Scientist: The target is a DUF1311 domain-containing protein from Bacteroidota: MKKNLLTVLLLLLSVGITQAQTREKAQTQDAETKEAINAFKTVDAELNAVFSKILTQYKSDTEFIKNVKEAQELWLKFRAAEVKAKFPDRTPGTYASGHTICVNDYLTELTVSRIVTLKIWLNGTYEGDICSGSVKIN

The starting nanobody, numbered sequentially along its chain, is: EVQLQASGGGLVQPGGSLRLSCAASGINIFFYALSWYRQAPGKQREVVATIKDEDNIKYQDSVEGRFTISRDMAKNTVYLQMNSLKPEDTAVYFCNAQWLYRPSAQYWGQGTQVTVSS

Folding the sequences together gives this model.
């Protein structure tokens, strides 16, 4: 009886320690999830600001404006499709806890890459660049 | 799995040079601030150099002019060229990759020993 009671008490203590560690990991992961969501929200807002600035600066080039709007619409569909390709719909419970962190981090990197590309039009290029196309000459 | 593999340490005489390498896998270093840290025995780990891009490089005052951080995007690798080495540069050197877009996303490499002794 004493031996069985001590064994049960030790098992209950180890379960309690494991539950406390699990809650701490869950609280830290919740904070990281909010951080990841906010990081994507921030770069998505920057994408929209960069795109709007391009539309303003280039408004007199009506053919470019038509084409860059179409490119951006297609790119937004591409971003959504890329996320579905990397994280396809699965049976509930298939993805680990923290899956939302991974999705938002991937969205962030995709969006940053597009911002870099679009900034070509804000940065402009040098006189004599044979590949300048619609990009403004500085 | 993300891995940062630091190498290039060794024993060198004062005034000598070493080049540290940190090869990254599982991440694209373009999205990261890449740093070298060092830790001497009994001391706190300290940042030595950081590169966000070729226009955004910072050095600890004690190494500026002697150390150069650089990266090779094709090799996904960051380097620390260490010239005019002094005994006080003796430490374990670590590479760190800090994702530019949120503070909790970072990775550490294993250390490589640098010993500057006559």
């Amino acid at each position: 009886m004493k031996k069985n009671l001590l064994t049960v008490l030790l098992l209950l203590l180890s379960v309690g320690i494991t539950q406390a560690q699990t809650r701490e990991k869950a609280q830290t992961q919740d904070a990281e999830t909010k951080e990841a969501i906010n990081a994507f929200k921030t770069v998505d807002a920057e994408l929209n600001a960069v795109f709007s600035k391009i539309l303003t600066q280039y408004k007199s080039d009506t053919e470019f404006i038509k084409n860059v709007k179409e490119a951006q619409e297609l790119w937004l569909k591409f971003r959504a499709a890329e996320v579905k390709a990397k994280f396809p719909d699965r049976t509930p419970g298939t993805y680990a806890s923290g899956h939302t962190i991974c999705v938002n981090d991937y969205l962030t990197e995709l969006t940053v890459s597009r911002i870099v590309t679009l900034k070509i039009w804000l940065n402009g290029t040098y006189e004599g660049d044979i590949c300048s196309g619609s990009v403004k000459i500085n | 799995e993300v891995q940062l593999q630091a190498s290039g340490g060794g024993l060198v005489q004062p005034g000598g040079s070493l080049r540290l390498s940190c090869a990254a896998s599982g991440i694209n270093i373009f999205f990261y601030a890449l740093s070298w840290y060092r830790q001497a025995p009994g001391k706190q780990r300290e940042v030595v150099a950081t590169i966000k891009d070729e226009d955004n490089i910072k050095y600890q005052d004690s190494v500026e002019g002697r150390f150069t951080i650089s990266r090779d995007m094709a090799k996904n690798t960051v380097y620390l060229q260490m010239n005019s080495l002094k005994p006080e540069d003796t430490a374990v050197y670590f590479c760190n990759a800090q994702w530019l877009y949120r503070p909790s996303a970072q990775y550490w490499g294993q250390g490589t020993q640098v010993t500057v002794s006559s």

Colleague: All structures and binding effects here are computed predictions, not measurements.

Scientist: Is binding better after F30Y/Y101M/P103G, or not?

Colleague: It's predicted to be far worse, so the starting design remains the parent, our best so far. There, binder F30 in CDR1 rests on target V116, while in CDR3, Y101 lies against target T108 and V112, and P103 against target E35. The variant has no reliable pose to show which change matters.

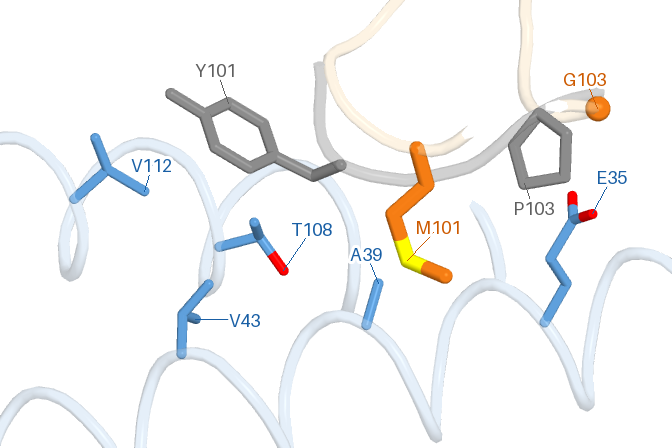
Y101M/P103G laid onto the parent's pose near target E35, T108 and V112, with old side chains gray, new ones orange and target residues blue. Only one of the repeated predictions is pictured each time, with dashes for its possible hydrogen bonds; the description keeps to bonds found in a majority of the models.

Scientist: How does binding shift, if at all, with F31W/Y101V/P103L?

Colleague: Predicted binding shifts sharply downward. Binder F31 normally sits against target E109 and V112. Tryptophan may crowd that spot, and valine at 101 may be too short to replace a ring, but the variant's placement is uncertain.

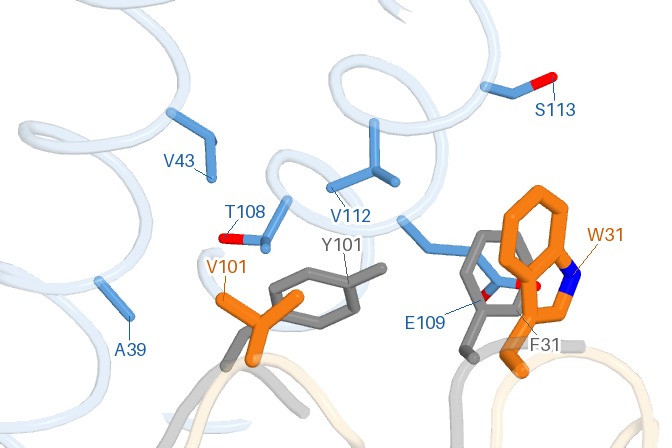
F31W/Y101V beside target T108, E109 and V112.

Scientist: Would ordering F30Q/Y101G give me a better binder than I have now?

Colleague: No, a much worse one is predicted, with no dependable pose. The rings covering target V116 and V112 at these positions both go, which probably sacrifices nonpolar packing. Glycine may also loosen the loop.

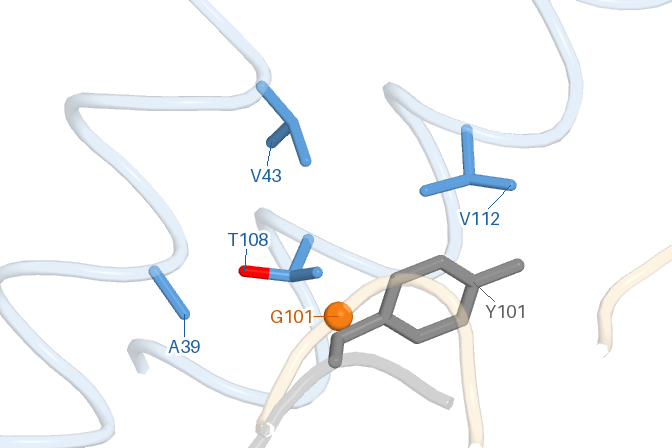
Y101G near target T108 and V112.

Scientist: I need a binder at least as good as the parent. Does F30Y/Y32N/S104D clear that bar?

Colleague: No, it's predicted to fall far short. In the parent, Y32 only grazes target E109, but S104 touches target E32 and hydrogen-bonds to E35. Aspartate could be repelled by those glutamates, though the variant can't be placed confidently and the other mutations may contribute.

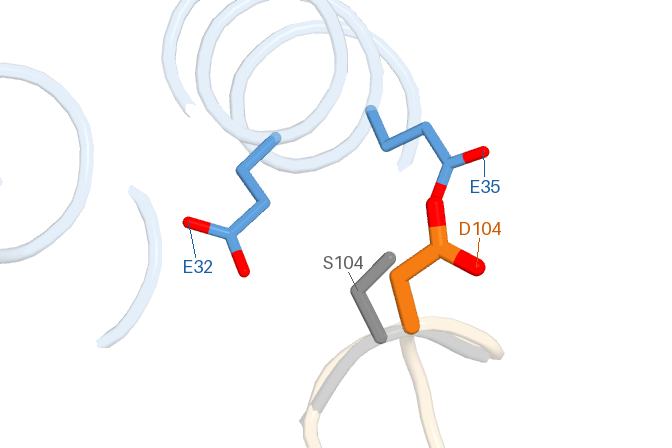
S104D beside target E32 and E35.

Scientist: Is binding better after P103I/S104G?

Colleague: No, it's predicted to be worse, and the new contacts are unclear. Both original residues meet target E35. Losing proline's rigidity and serine's hydroxyl may leave this stretch less able to hold that glutamate.

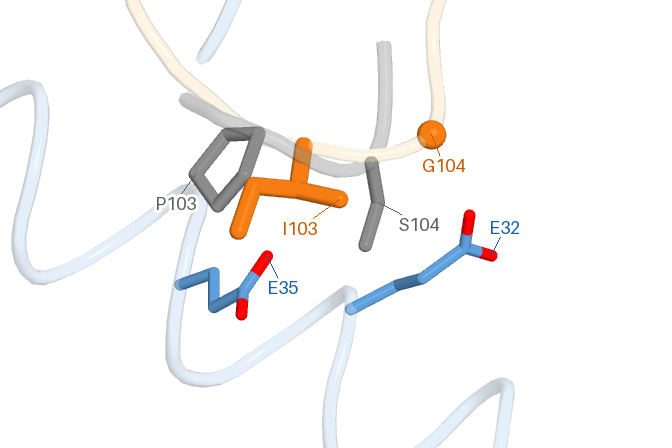
P103I/S104G near target E32 and E35.

Scientist: Can you tell me how binding shifts, if at all, with F31I/Y101F/R102H?

Colleague: It drops steeply in the prediction. Binder R102 forms salt bridges with target E32, E35 and D105. Histidine, shorter and mostly neutral, is unlikely to span that acidic cluster, although no trustworthy pose confirms this and the other changes aren't separated from it.

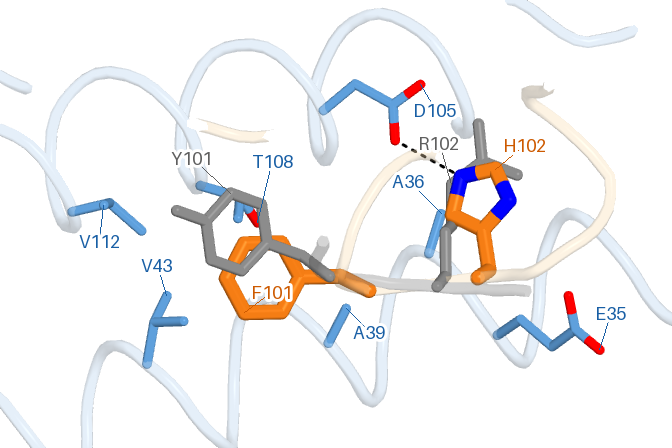
Y101F/R102H among target E35, D105, T108 and V112.

Scientist: Would Y101I/R102G give me a better binder?

Colleague: No, the expected binder is far worse, with no settled placement. Glycine removes the charge facing the target's acidic cluster, and isoleucine replaces a flat ring with a branched side chain. Either could be costly.

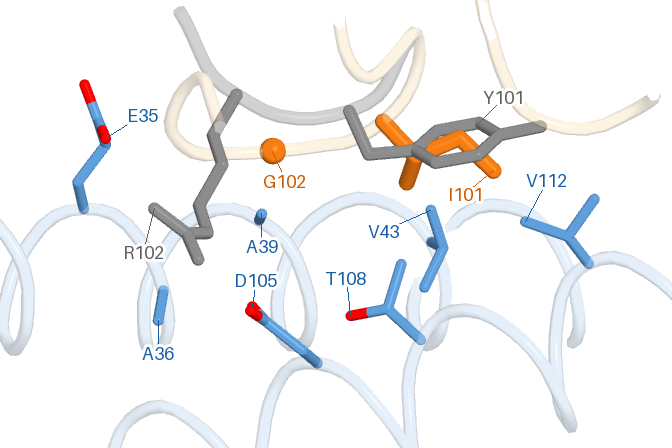
Y101I/R102G laid onto the parent's pose near target E35, D105, T108 and V112.

Scientist: Does W99R/A105K at least match the parent?

Colleague: Yes, it's predicted to surpass it, and becomes the new parent. Binder W99 lies against target D105, T108 and E109, hydrogen-bonding to E109. Its replacement, R99, forms salt bridges with target D105 and E109 and a hydrogen bond to the D105 backbone. Binder A105 has no steady contact, whereas K105 pairs with target E32. Positive charge plausibly suits this acidic surface, though neither mutation is isolated.

Neighbours adjust too: binder Y101 leaves target T108 for A39, T42 and V43, and binder R102 and S104 stop packing against target E32.

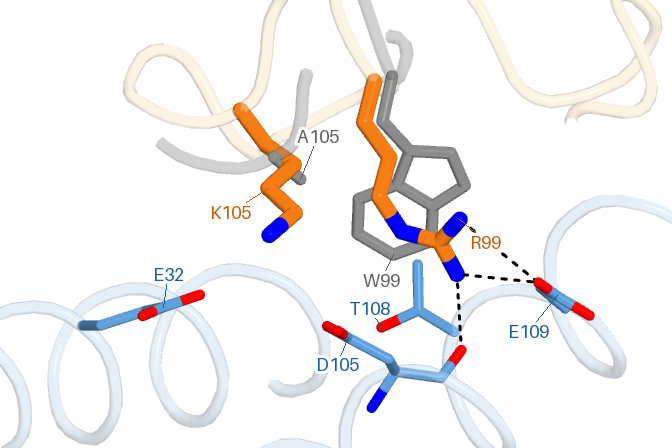
W99R/A105K with target E32, D105, T108 and E109.

Scientist: Is binding better after F30H/K105S, or not?

Colleague: It's computed to be much worse, with no clear pose. In this parent, F30 touches target S113 and V116. Histidine is more polar, and serine can't keep the salt bridge to target E32, so the cost could come from either site.

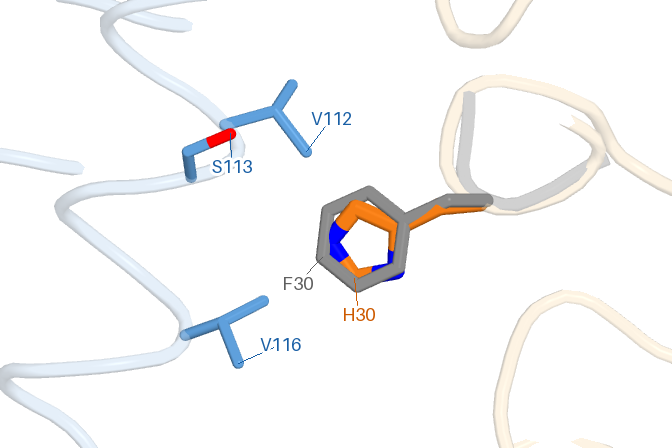
F30H near target V112, S113 and V116.

Scientist: Which way does binding move, if at all, with R99K/Y101G?

Colleague: Far downward, by prediction. Lysine keeps the charge, but glycine deletes a side chain that contacts target A39, T42, V43 and V112 and hydrogen-bonds to E46. I suspect that deletion, though the variant's contacts are unresolved.

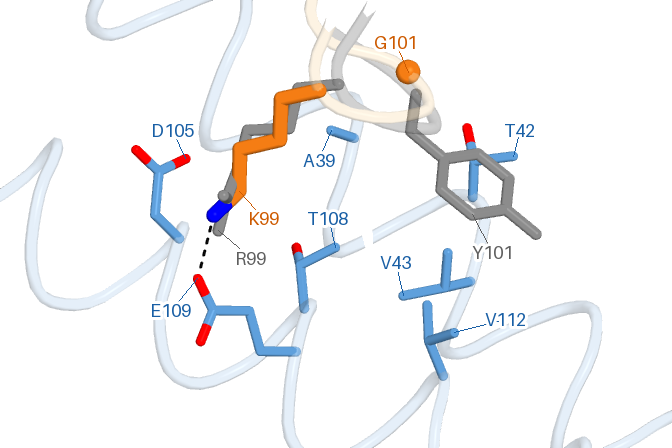
R99K/Y101G among target A39, V43, D105 and E109.

Scientist: Would ordering S104T/K105A get me a better binder?

Colleague: No, a roughly equivalent one is predicted, so the parent stays. Threonine retains a hydroxyl, keeps serine's hydrogen bonds to target E35 and adds packing there. Alanine loses the salt bridge to target E32 and hardly reaches E35. Either that bridge matters little or threonine compensates.

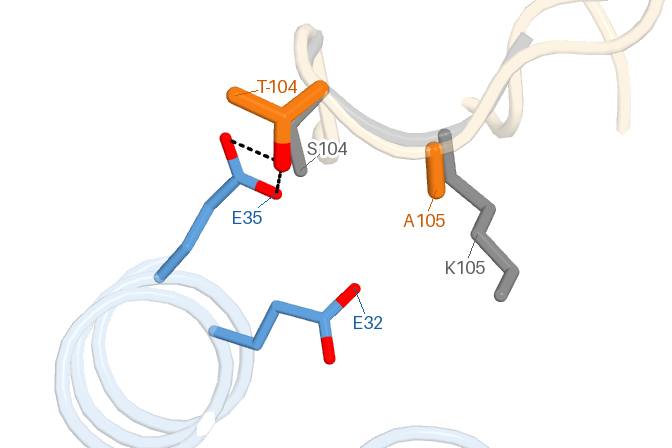
S104T/K105A beside target E32 and E35.

Scientist: Is R99T/Y101Q/R102W at least as good as the parent?

Colleague: No, its predicted binding falls far short. Both arginines go, removing their charge pairing with target E32, E35, D105 and E109, and so does the ring at binder 101. With no convincing pose, I can't apportion the damage.

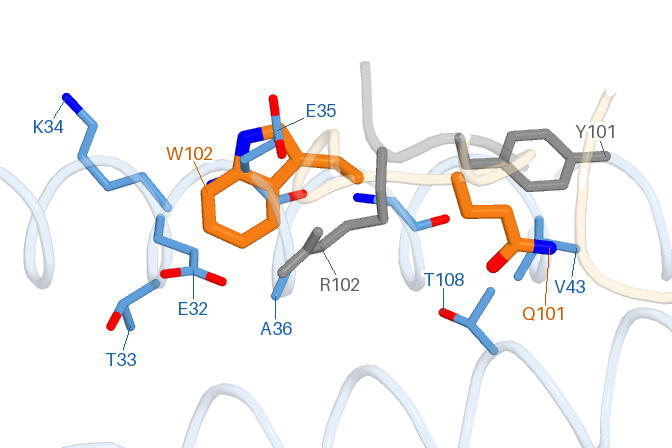
Y101Q/R102W laid onto the parent's pose near target E32, E35, A39 and V43.

Scientist: Is binding better after F30Y/F31Y/Y101F?

Colleague: No, it's modelled as far worse, and the pose is uncertain. Only hydroxyls change. Binder 30 and 31 gain them near target V116 and V112, where burying them may be unfavorable, while binder 101 loses its own, presumably along with the hydrogen bond to target E46.

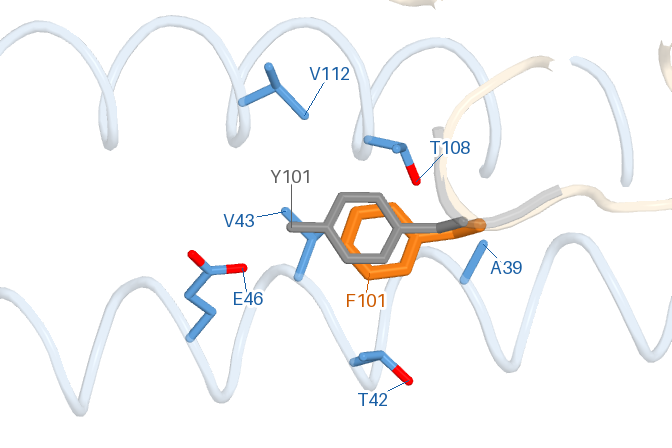
Y101F laid onto the parent's pose near target V43, E46 and V112.

Scientist: How does binding shift, if at all, with R99F/Y101F/P103Y?

Colleague: Predicted binding shifts strongly upward, making this the new parent. F99 gives up arginine's salt bridges and rests against target T108 and E109. F101 keeps target V112, trading A39, T42, V43 and the E46 hydrogen bond for T108. Y103 makes a backbone hydrogen bond to target E35, where proline, lacking an amide hydrogen, only packs. Binder R102 regains packing against target E32, and binder K105 now pairs with target D105.

The phenylalanines may form a snug nonpolar patch around target T108, but no single mutation can take the credit. Y101F also appears in much poorer variants, so its partners seem to matter.

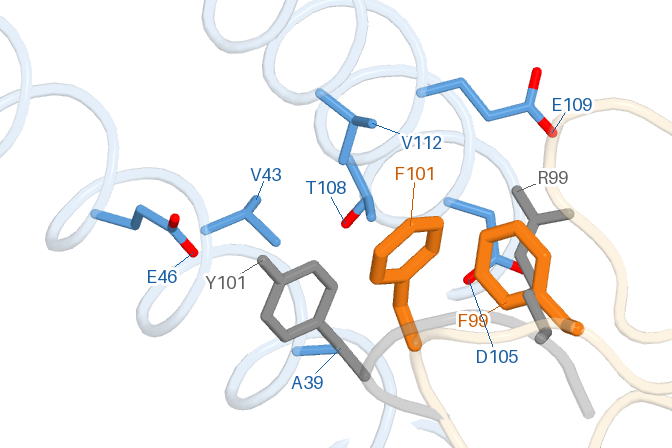
R99F/Y101F among target D105, T108, E109 and V112.

Scientist: Would F101D/K105R give me a better binder than I have now?

Colleague: No, a far worse one is expected. Arginine preserves the charge at binder 105, but aspartate replaces the ring on target T108 and V112 with a negative charge, on an already acidic face. That seems the likelier cause, though no firm pose emerges.

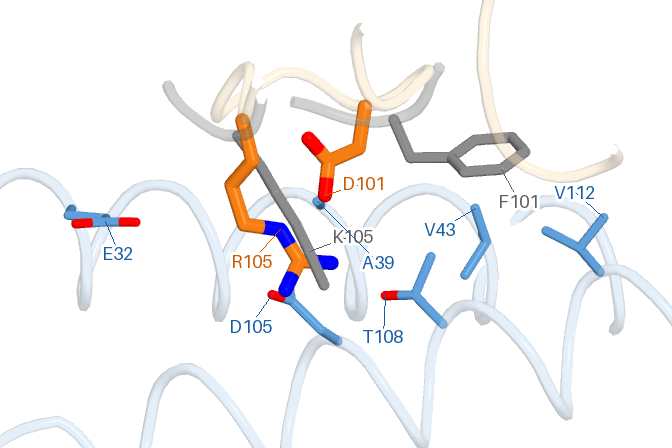
F101D/K105R laid onto the parent's pose near target D105, T108 and V112.

Scientist: I need to at least match the parent. Does F99Y/S104P/K105L manage that?

Colleague: No, it's predicted to miss by a wide margin, and its contacts can't be assigned. Proline lacks both the hydroxyl and the amide hydrogen that serine offers target E35. Leucine can't pair with target D105, and tyrosine adds polarity near target T108. Any of these could hurt.

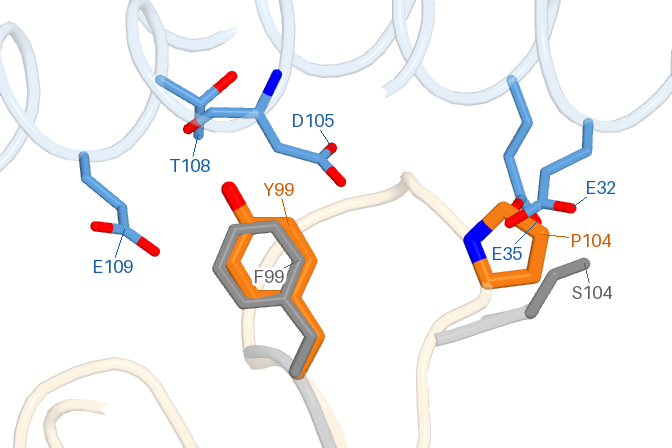
F99Y/S104P laid onto the parent's pose near target E35, T108 and E109.

Scientist: Is binding better after F31Y/F99A/F101Y, or not?

Colleague: It's predicted to be far worse, with no reliable placement. All three phenylalanines over target T108, E109 and V112 change. Removing one ring and adding hydroxyls to the others probably disrupts their shared packing.

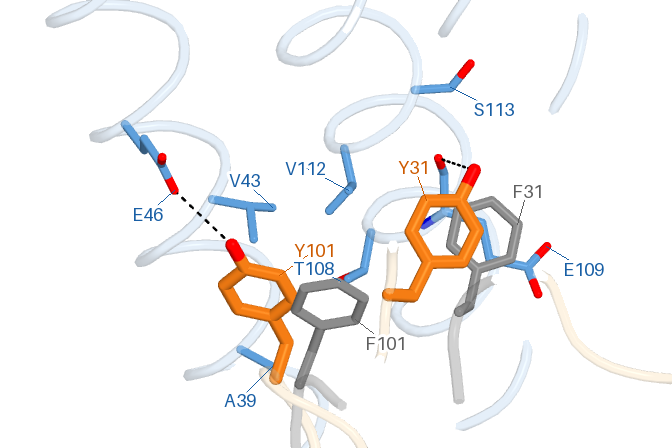
F31Y/F101Y near target T108, E109 and V112.

Scientist: Which design is best overall?

Colleague: The one carrying W99F/Y101F/P103Y/A105K relative to the start. It's predicted to bind far better than the starting nanobody, with moderate confidence in the modelled interface. Its sequence is: EVQLQASGGGLVQPGGSLRLSCAASGINIFFYALSWYRQAPGKQREVVATIKDEDNIKYQDSVEGRFTISRDMAKNTVYLQMNSLKPEDTAVYFCNAQFLFRYSKQYWGQGTQVTVSS

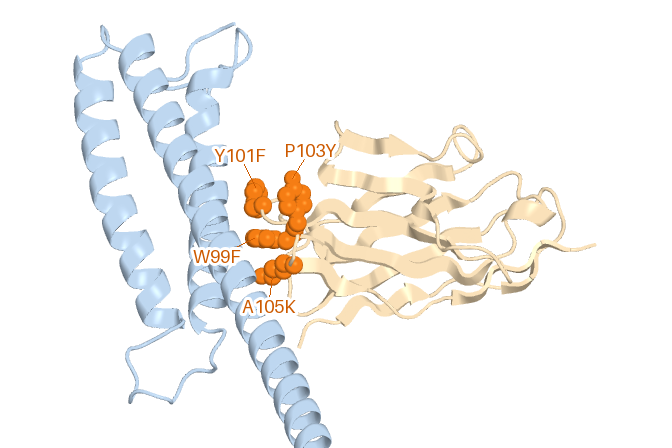
The whole final complex, with the target pale blue, the binder pale orange and side chains that differ from the start as orange spheres.

Scientist: What does this target want from a binder?

Colleague: The predictions favor nonpolar rings along its helical face: binder F30 on target V116, and binder F31, F99 and F101 across target T108, E109 and V112. Arginine at 99 with tyrosine at 101 offers another arrangement, though in a design predicted to be weaker.

For the acidic cluster, they favor binder R102 bridging target E32, E35 and D105, with the binder's backbone at 103 and 104 and a small hydroxyl side chain at 104 holding target E35. Lysine at binder 105 adds a salt bridge but may be dispensable.

They disfavor variants that lose the ring at binder 101, replace R102, alter F30 or F31, put aspartate at 101 or 104, or put glycine or proline at 104. Every trial combines mutations, so these preferences for individual positions remain inferences.